Mutations in a minibinder against an integron gene cassette protein

The starting design is an 89-residue helical minibinder that lies against its target, an integron gene cassette protein from Gammaproteobacteria, mainly through its third and fourth helices. All structures and effects on binding described here come from computational prediction, not from laboratory measurement.

Target sequence: MTPLEKVEALYEELVVSYGDGRQREIRAASKLLLIALFELKEHDNRGWQDLVEDHVRMLRDEPERYRRLIDANRGRTKGLGLEDADLQDFVA

Starting binder sequence: SKEELERERLVQEIAEELAKLIADPNITDEEIKALVKAGAERIAREIKSRKHAIESIFRLYKVLRKRVKDEDKMSVIRSYARRQIRKLA

This is the structural model for those sequences.
């Protein structure tokens, strides 16, 4: 199971834990976002904002490219045409 | 191969120039970004293969990681190196 697949499994578990609650998917995603932003700021203090902004921009403007990034991190394809695993992690 | 050696020489030359400028204690984050962008653009101009240019920019980042001793500056370098690679990919 790849790191991204582990995160997806956790996300699904969080969604289930909200039961019949409204907006379960949004709530689960928001908890993951909270931890991700906190840890990125902690460990990439001067670069975390640019990283987050770049993800938002790519998802908004190039959703098919973003899907390929996800598929690569699931281990299904070569993300962005890259073969080097360290490079794929670097650009994720 | 000869081409691989030439690419590594280019990367090491750029890394040495950038590390010296970035070592300035008064350098700003915006200046660091401009230097990384300029280094990446030089690589993209001189290395015709998109794949090899991307790999060389990543190599530039790794060499800078060893030479630049400041974690905050490296955070800026990492951010902009990633952006430059994404732009080519």
């Amino acid at each position: 199971m790849t790191p991204l697949e582990k995160v997806e499994a956790l996300y699904e578990e969080l969604v289930v834990s909200y039961g019949d609650g409204r907006q379960r998917e949004i709530r689960a995603a928001s908890k993951l976002l909270l931890i991700a932003l906190f840890e990125l700021k902690e460990h990439d203090n001067r670069g975390w904002q640019d990283l987050v902004e770049d993800h938002v921009r790519m998802l908004r403007d190039e959703p098919e490219r973003y899907r390929r990034l996800i598929d690569a991190n699931r281990g299904r394809t070569k993300g962005l045409g890259l073969e080097d695993a360290d490079l794929q992690d670097f650009v994720a | 191969s000869k081409e691989e050696l030439e690419r590594e020489r280019l990367v090491q030359e750029i890394a040495e120039e950038l590390a010296k400028l970035i070592a300035d204690p008064n350098i700003t984050d915006e200046e660091i970004k401009a230097l990384v962008k300029a280094g990446a653009e030089r690589i993209a101009r001189e290395i015709k293969s998109r794949k090899h240019a991307i790999e060389s920019i990543f190599r530039l980042y790794k060499v800078l990681r060893k030479r630049v001793k400041d974690e905050d500056k490296m955070s800026v370098i990492r951010s902009y190196a990633r952006r430059q690679i994404r732009k080519l990919a």

Binder I54, F58, Y61, A81, R82 and I85 cover a hydrophobic patch formed by target L82, L87, F90 and V91. Binder R86 reaches target H55, M58 and the C-terminal backbone, and the binder's last residue, A89, rests on target L80. Salt bridges join binder D29 and D72 to target R46, and binder K33 and R83 to target D50. Each candidate carries mutations in the binder and is compared with the reference, the best design so far.

Following D72L/R86E, the complex shows greatly impaired predicted binding. L72 cannot form the aspartate's salt bridge with target R46, and E86 puts an acid where arginine hydrogen-bonded to target H55 and the backbone of V91 and A92. Either could be costly, but the candidate has no reliable pose from which to judge.

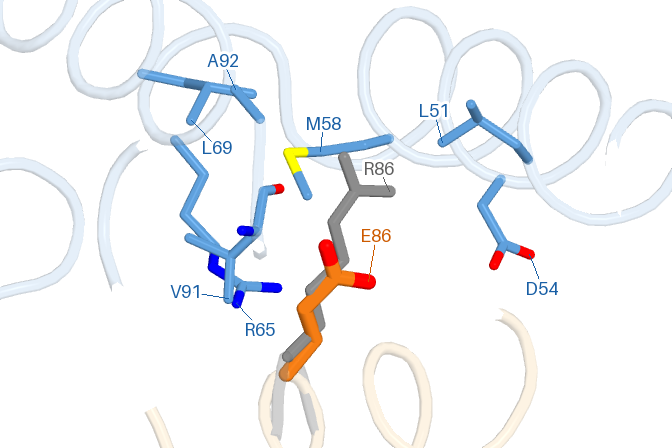
R86E overlaid on the earlier pose near target M58, V91 and A92, with the old side chain gray, the new one orange and target residues blue. Here and below, any dashes link polar atoms that lie close in one sampled model; only those that persist from model to model count as bonds in the text.

The predicted affinity of the E46K/R65E/A89I variant comes out far behind the reference. Binder E46 and R65 have no stable target contacts before their charges are reversed, while A89 touches target L80. The complex is too uncertain to show where the isoleucine goes, and the old contacts do not explain the loss.

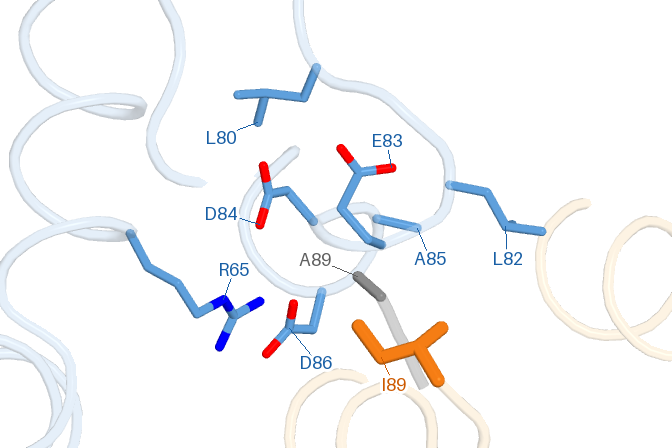
A89I beside target R65, L80 and L82.

If we introduce R9K/A81L, we see essentially steady predicted binding. Binder position 9, in the first helix, stays out of the interface. The leucine only grazes target F90, against which the alanine packed, and binder R83 stops packing on target D50. The starting design remains the reference.

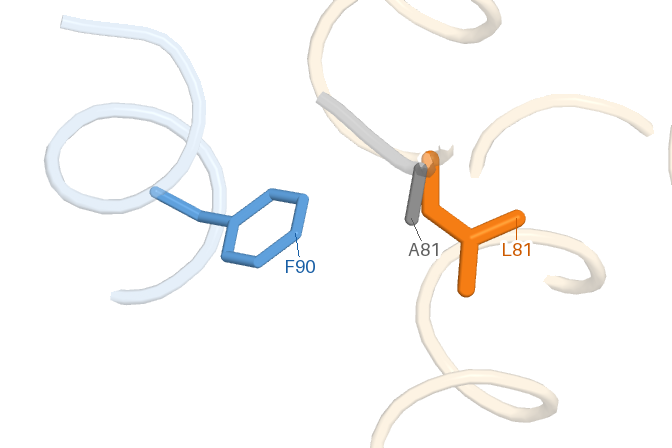
A81L beside target F90.

Following I54E/F58Y/S75A, modelled binding is impaired. Binder I54 packed on target L82 and L87, and F58 on target D86, L87 and F90, so the mutations bring a charge and a hydroxyl to a largely nonpolar surface. A75 also lacks the hydroxyl with which serine bonded around target D44 and R46. All are plausible costs, though no dependable pose emerges.

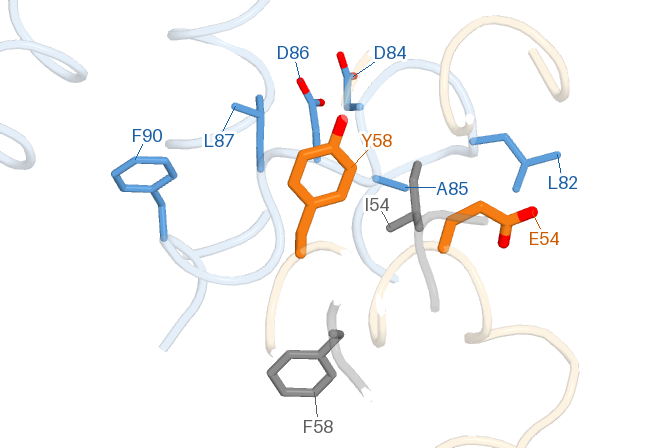
F58Y and I54E near target L82, L87 and F90.

Set against the reference, D29E/I54F/R86F comes out far behind in predicted affinity. It lengthens an acid paired with target R46, enlarges the side chain on target L82 and L87, and removes the arginine's hydrogen-bonding group. Crowding or lost polar contacts may be responsible, but the binder cannot be placed with confidence.

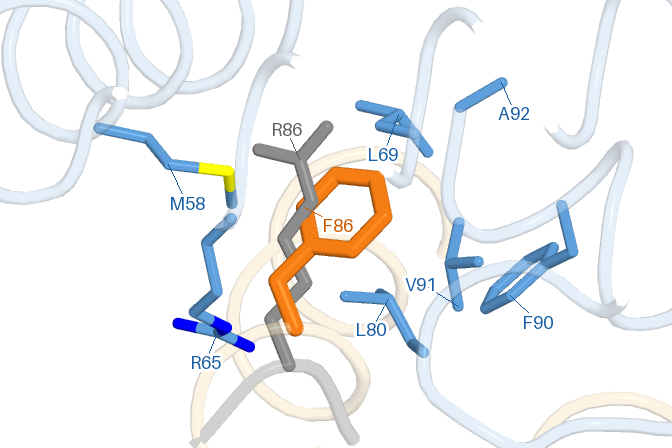
R86F overlaid on the earlier pose near target M58, V91 and A92.

With A81L/A89I, we see much tighter predicted binding, and this candidate becomes the reference. L81 packs on target F90. Where alanine reached only target L80, I89 packs on target R68, L69, L82 and V91 and makes a backbone hydrogen bond to R68. Binder R50 and K51 now rest on target L80, while binder K33 and S79 lose their polar contacts with target D50.

Since A81L changed little alongside R9K, the likeliest source of the gain is isoleucine filling a hydrophobic pocket. It is not tested alone, however, and its earlier poor showing could reflect either the accompanying charge reversals or a need for L81.

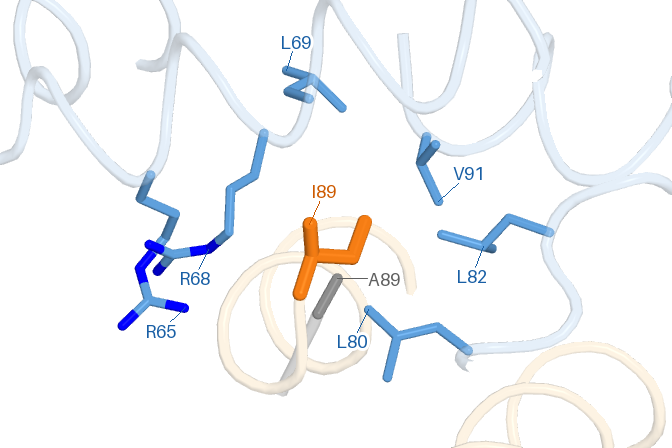
A89I among target R68, L69, L82 and V91, with the old binder overlaid on the new pose.

Following I54H/L88W/I89F, the complex shows severely impaired computed binding. H54 trades packing on target L87 for packing on L82 and a hydrogen bond to the L80 backbone. W88 finds no stable partner, and binder K51 leaves target L80. F89 still touches target L69, L82 and V91, so any problem there would seem to be one of fit.

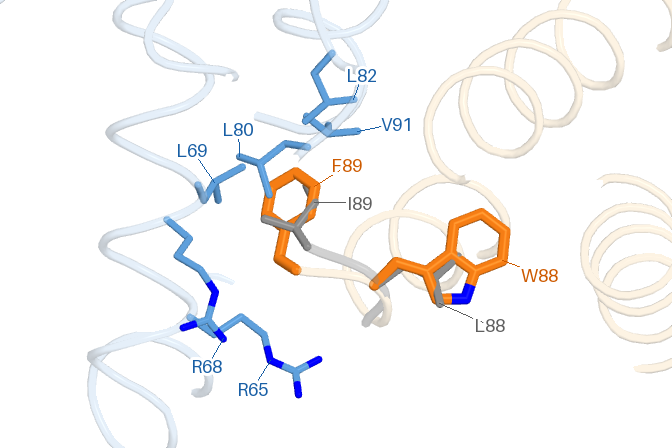
I89F and L88W near target R65, L69, L82 and V91.

The expected affinity of K51Q/F58W/I89F falls far behind the reference. Q51 stays on target L80 and bonds to the G81 backbone, W58 adds a hydrogen bond to target D84, and F89 extends to target A72 and L80. Binder I54, however, loses target L87. The larger rings may displace neighboring packing, but the contacts alone do not account for so large a drop.

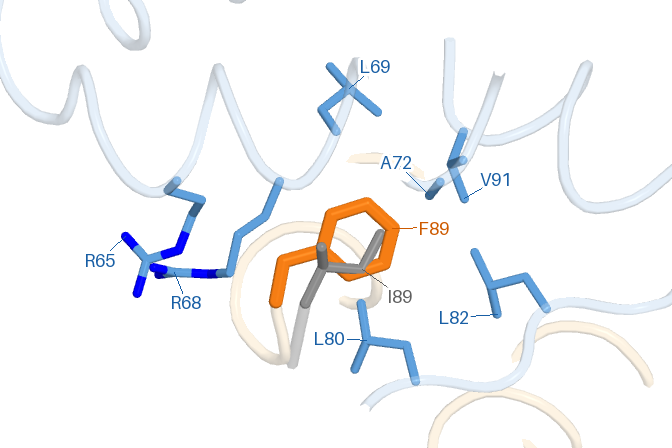
I89F among target R68, L69, A72, L80, L82 and V91.

Introducing F58L/I89P gives much looser predicted binding and no trustworthy pose. Leucine offers less surface than phenylalanine to target L87 and F90, while proline constrains the backbone and lacks the isoleucine's reach. Both hydrophobic contacts may therefore suffer.

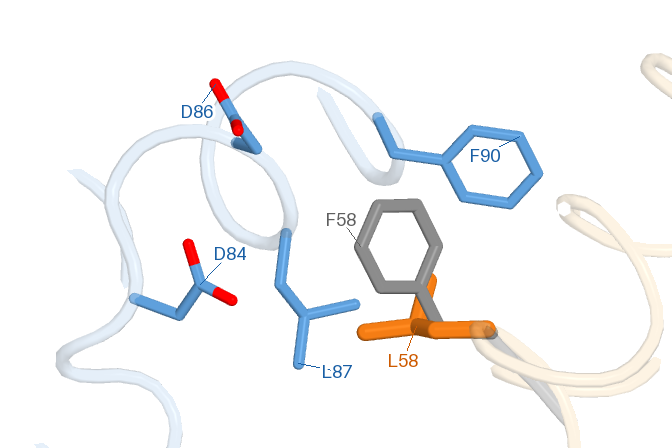
F58L overlaid on the earlier pose beside target D86, L87 and F90.

After L81F/R86W/I89L, modelled binding is heavily impaired. The mutations add bulk beside target F90, replace the arginine that bonds to the target's C-terminus, and move the branch point of the terminal side chain. All may disturb the fit, but the new contacts cannot be read reliably.

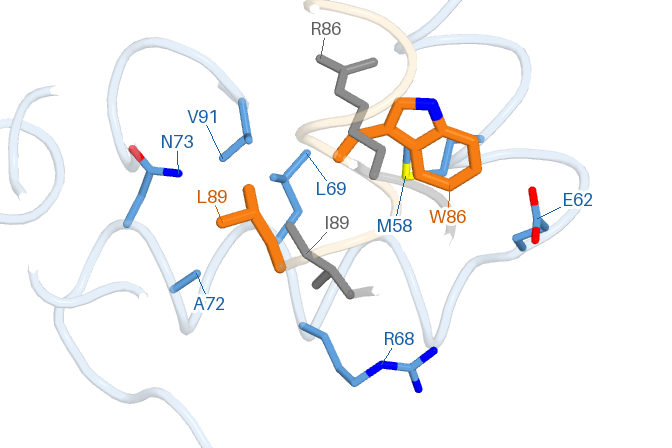
R86W and I89L overlaid on the earlier pose near target M58, R68, L69 and V91.

In predicted affinity, K51P/L81M/I89P trails the reference by a wide margin. Binder K51 packed on target L80 and G81, and a proline there could distort the third helix. M81 keeps a nonpolar group at the position facing target F90, while P89 again removes the isoleucine. The pose is too uncertain to separate these effects.

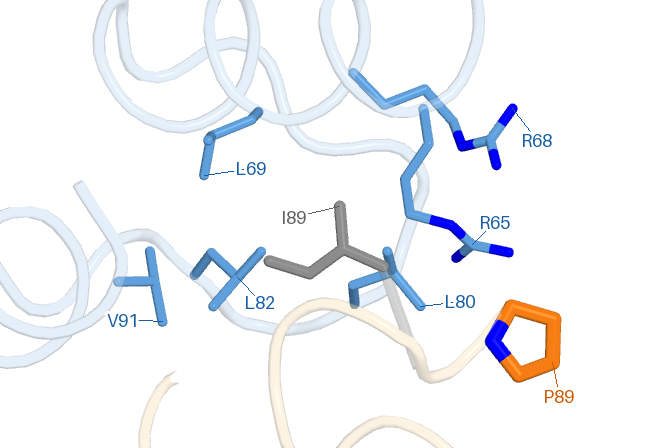
I89P overlaid on the earlier pose near target R68, L69, L82 and V91.

If we introduce K51N/I89K, predicted binding becomes far looser, again without a credible pose. Asparagine has less aliphatic chain to lay on target L80. K89 would bring a positive charge among target L69, L82 and V91 and close to target R68, which is probably unfavorable.

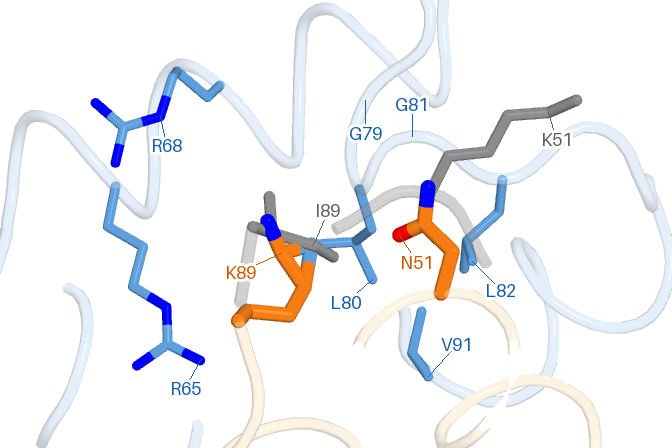
I89K and K51N near target R68, L80, G81, L82 and V91.

Following D72E/S75Q, computed binding is about unchanged, and the reference is kept. E72 preserves the salt bridge and packing with target R46. Q75 reaches further than serine, bonding to the backbone of target H43, N45 and R46, while binder E55 now lies near the like-charged target E83. The added hydrogen bonds may do little more than replace bonds to water.

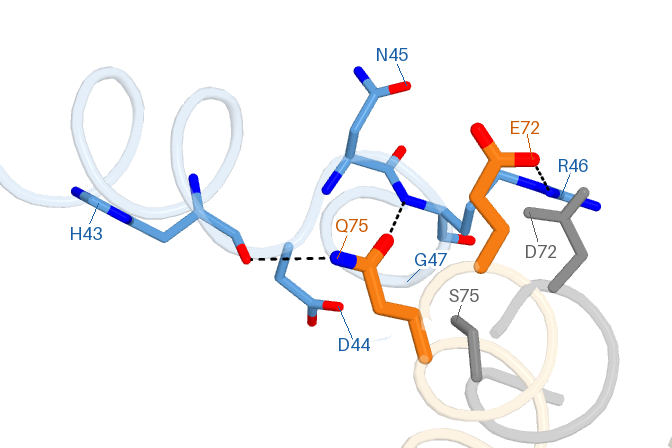
S75Q and D72E beside target H43, D44, N45 and R46.

The predicted affinity of R50M/E55V/R86Y comes out even with the reference, which stays in place. M50 loses the arginine's contact with target L80, and V55 only brushes target G81 and L87. Y86 gives up hydrogen bonds to target H55 and A92, but keeps those to the R65 and V91 backbone and packs on target D54, M58, L69 and V91. Arginine thus appears replaceable here, perhaps because tyrosine combines packing with a polar tip.

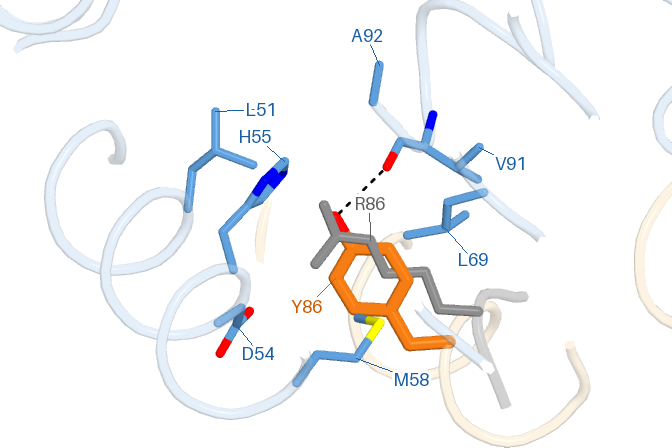
R86Y among target D54, H55, M58, L69 and V91.

With N26E/E55V/D72W, we see tighter predicted binding, and the candidate becomes the new reference. Binder position 26, in a loop, makes no stable target contact, and V55 skims target G81 as the glutamate did. W72 gives up the salt bridge with target R46 but still packs on it. An indole lying against an arginine can form a favorable cation–π interaction, which may explain the gain, although removing the acid at 55 or adding one at 26 could contribute.

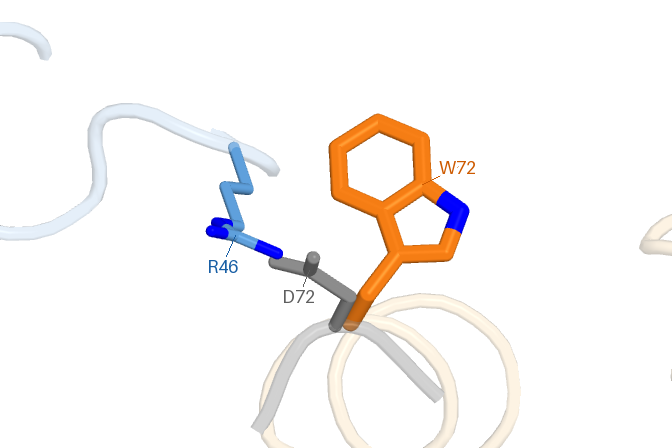
D72W beside target R46.

Following Y61I/K87F/L88I, the complex shows sharply impaired predicted binding and no well-defined pose. Binder Y61 packed on target F90, K87 made a backbone hydrogen bond to target R65, and L88 lightly touched the same arginine. Losing the aromatic contact could matter, as could placing a β-branched residue at the end of the fourth helix.

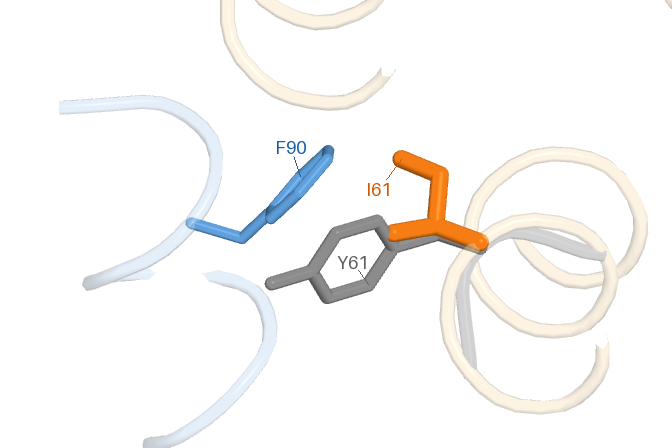
Y61I overlaid on the earlier pose beside target F90.

Against the reference, W72D/I89W comes out far behind in modelled affinity. D72 restores its salt bridge to target R46, and those of binder D29 and K33 return. W89 spreads onto target L69, A72 and L87, but binder K51 and I54 both lose target L80. The large ring may shift the third helix off this loop, although the reversion at 72 could share the cost.

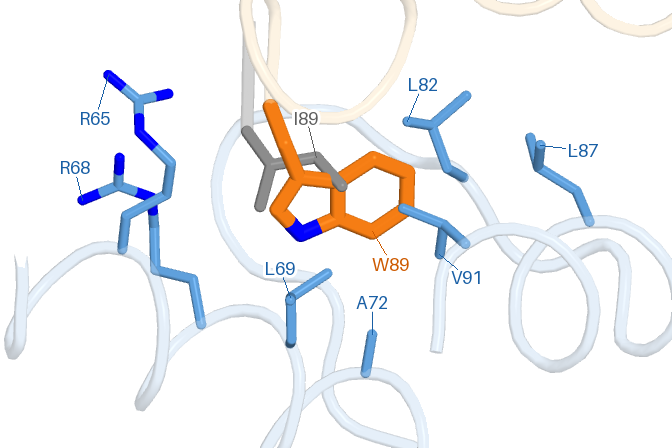
I89W among target R68, L69, A72, L82, L87 and V91.

Introducing L81E/I89L gives much looser expected binding. E81 places a charge where leucine grazed target F90, and L89 reshapes the side chain that packed on target R68, L82 and V91. With no reliable pose, neither can be singled out.

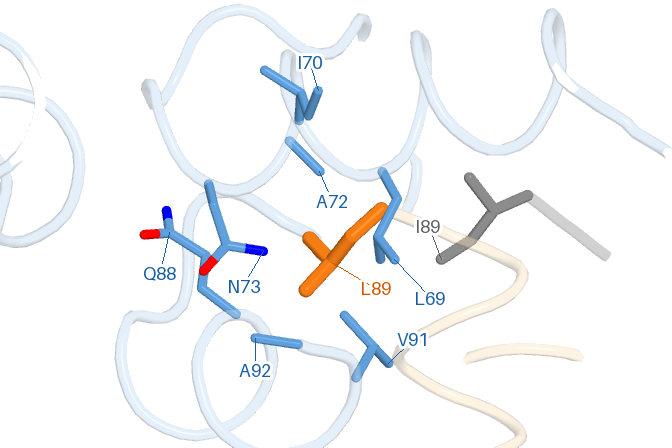
I89L overlaid on the earlier pose near target L69, A72 and V91.

The best design overall is the starting binder with N26E/E55V/D72W/A81L/A89I. It is predicted to bind far better than the start, with a confidently modelled interface.

Final binder sequence: SKEELERERLVQEIAEELAKLIADPEITDEEIKALVKAGAERIAREIKSRKHAIVSIFRLYKVLRKRVKDEWKMSVIRSYLRRQIRKLI

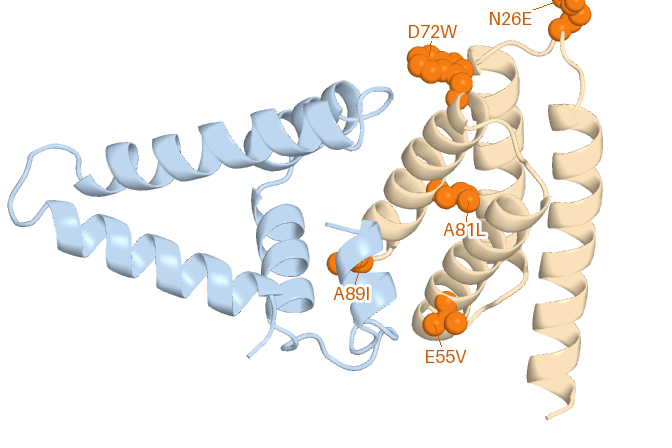
The final complex, with the target pale blue, the binder pale orange and side chains that differ from the start as orange spheres.

For this target, the predictions favor close nonpolar packing on its L80, L82, L87, F90 and V91. Binder I54, F58, Y61 and I85 supply much of it, helped by the long side chains of R50, K51, R78 and R82. At binder position 89 they favor isoleucine, in a design that also carries L81. Every candidate replacing that isoleucine, whether with phenylalanine, tryptophan, leucine, proline or lysine, fares far worse, though each carries other mutations too.

At binder position 86, the predictions favor a side chain that can both pack on target M58 and hydrogen-bond, with arginine retained and tyrosine tolerated. Tryptophan at binder 72 suits target R46 in the best design, and binder R83 keeps a salt bridge to target D54. The predictions argue against charges on the hydrophobic patch, prolines at the interface and larger rings at binder positions 54, 58 and 89, all inferred from combined mutations. Extra hydrogen bonds or salt bridges at the rim bring no evident predicted gain.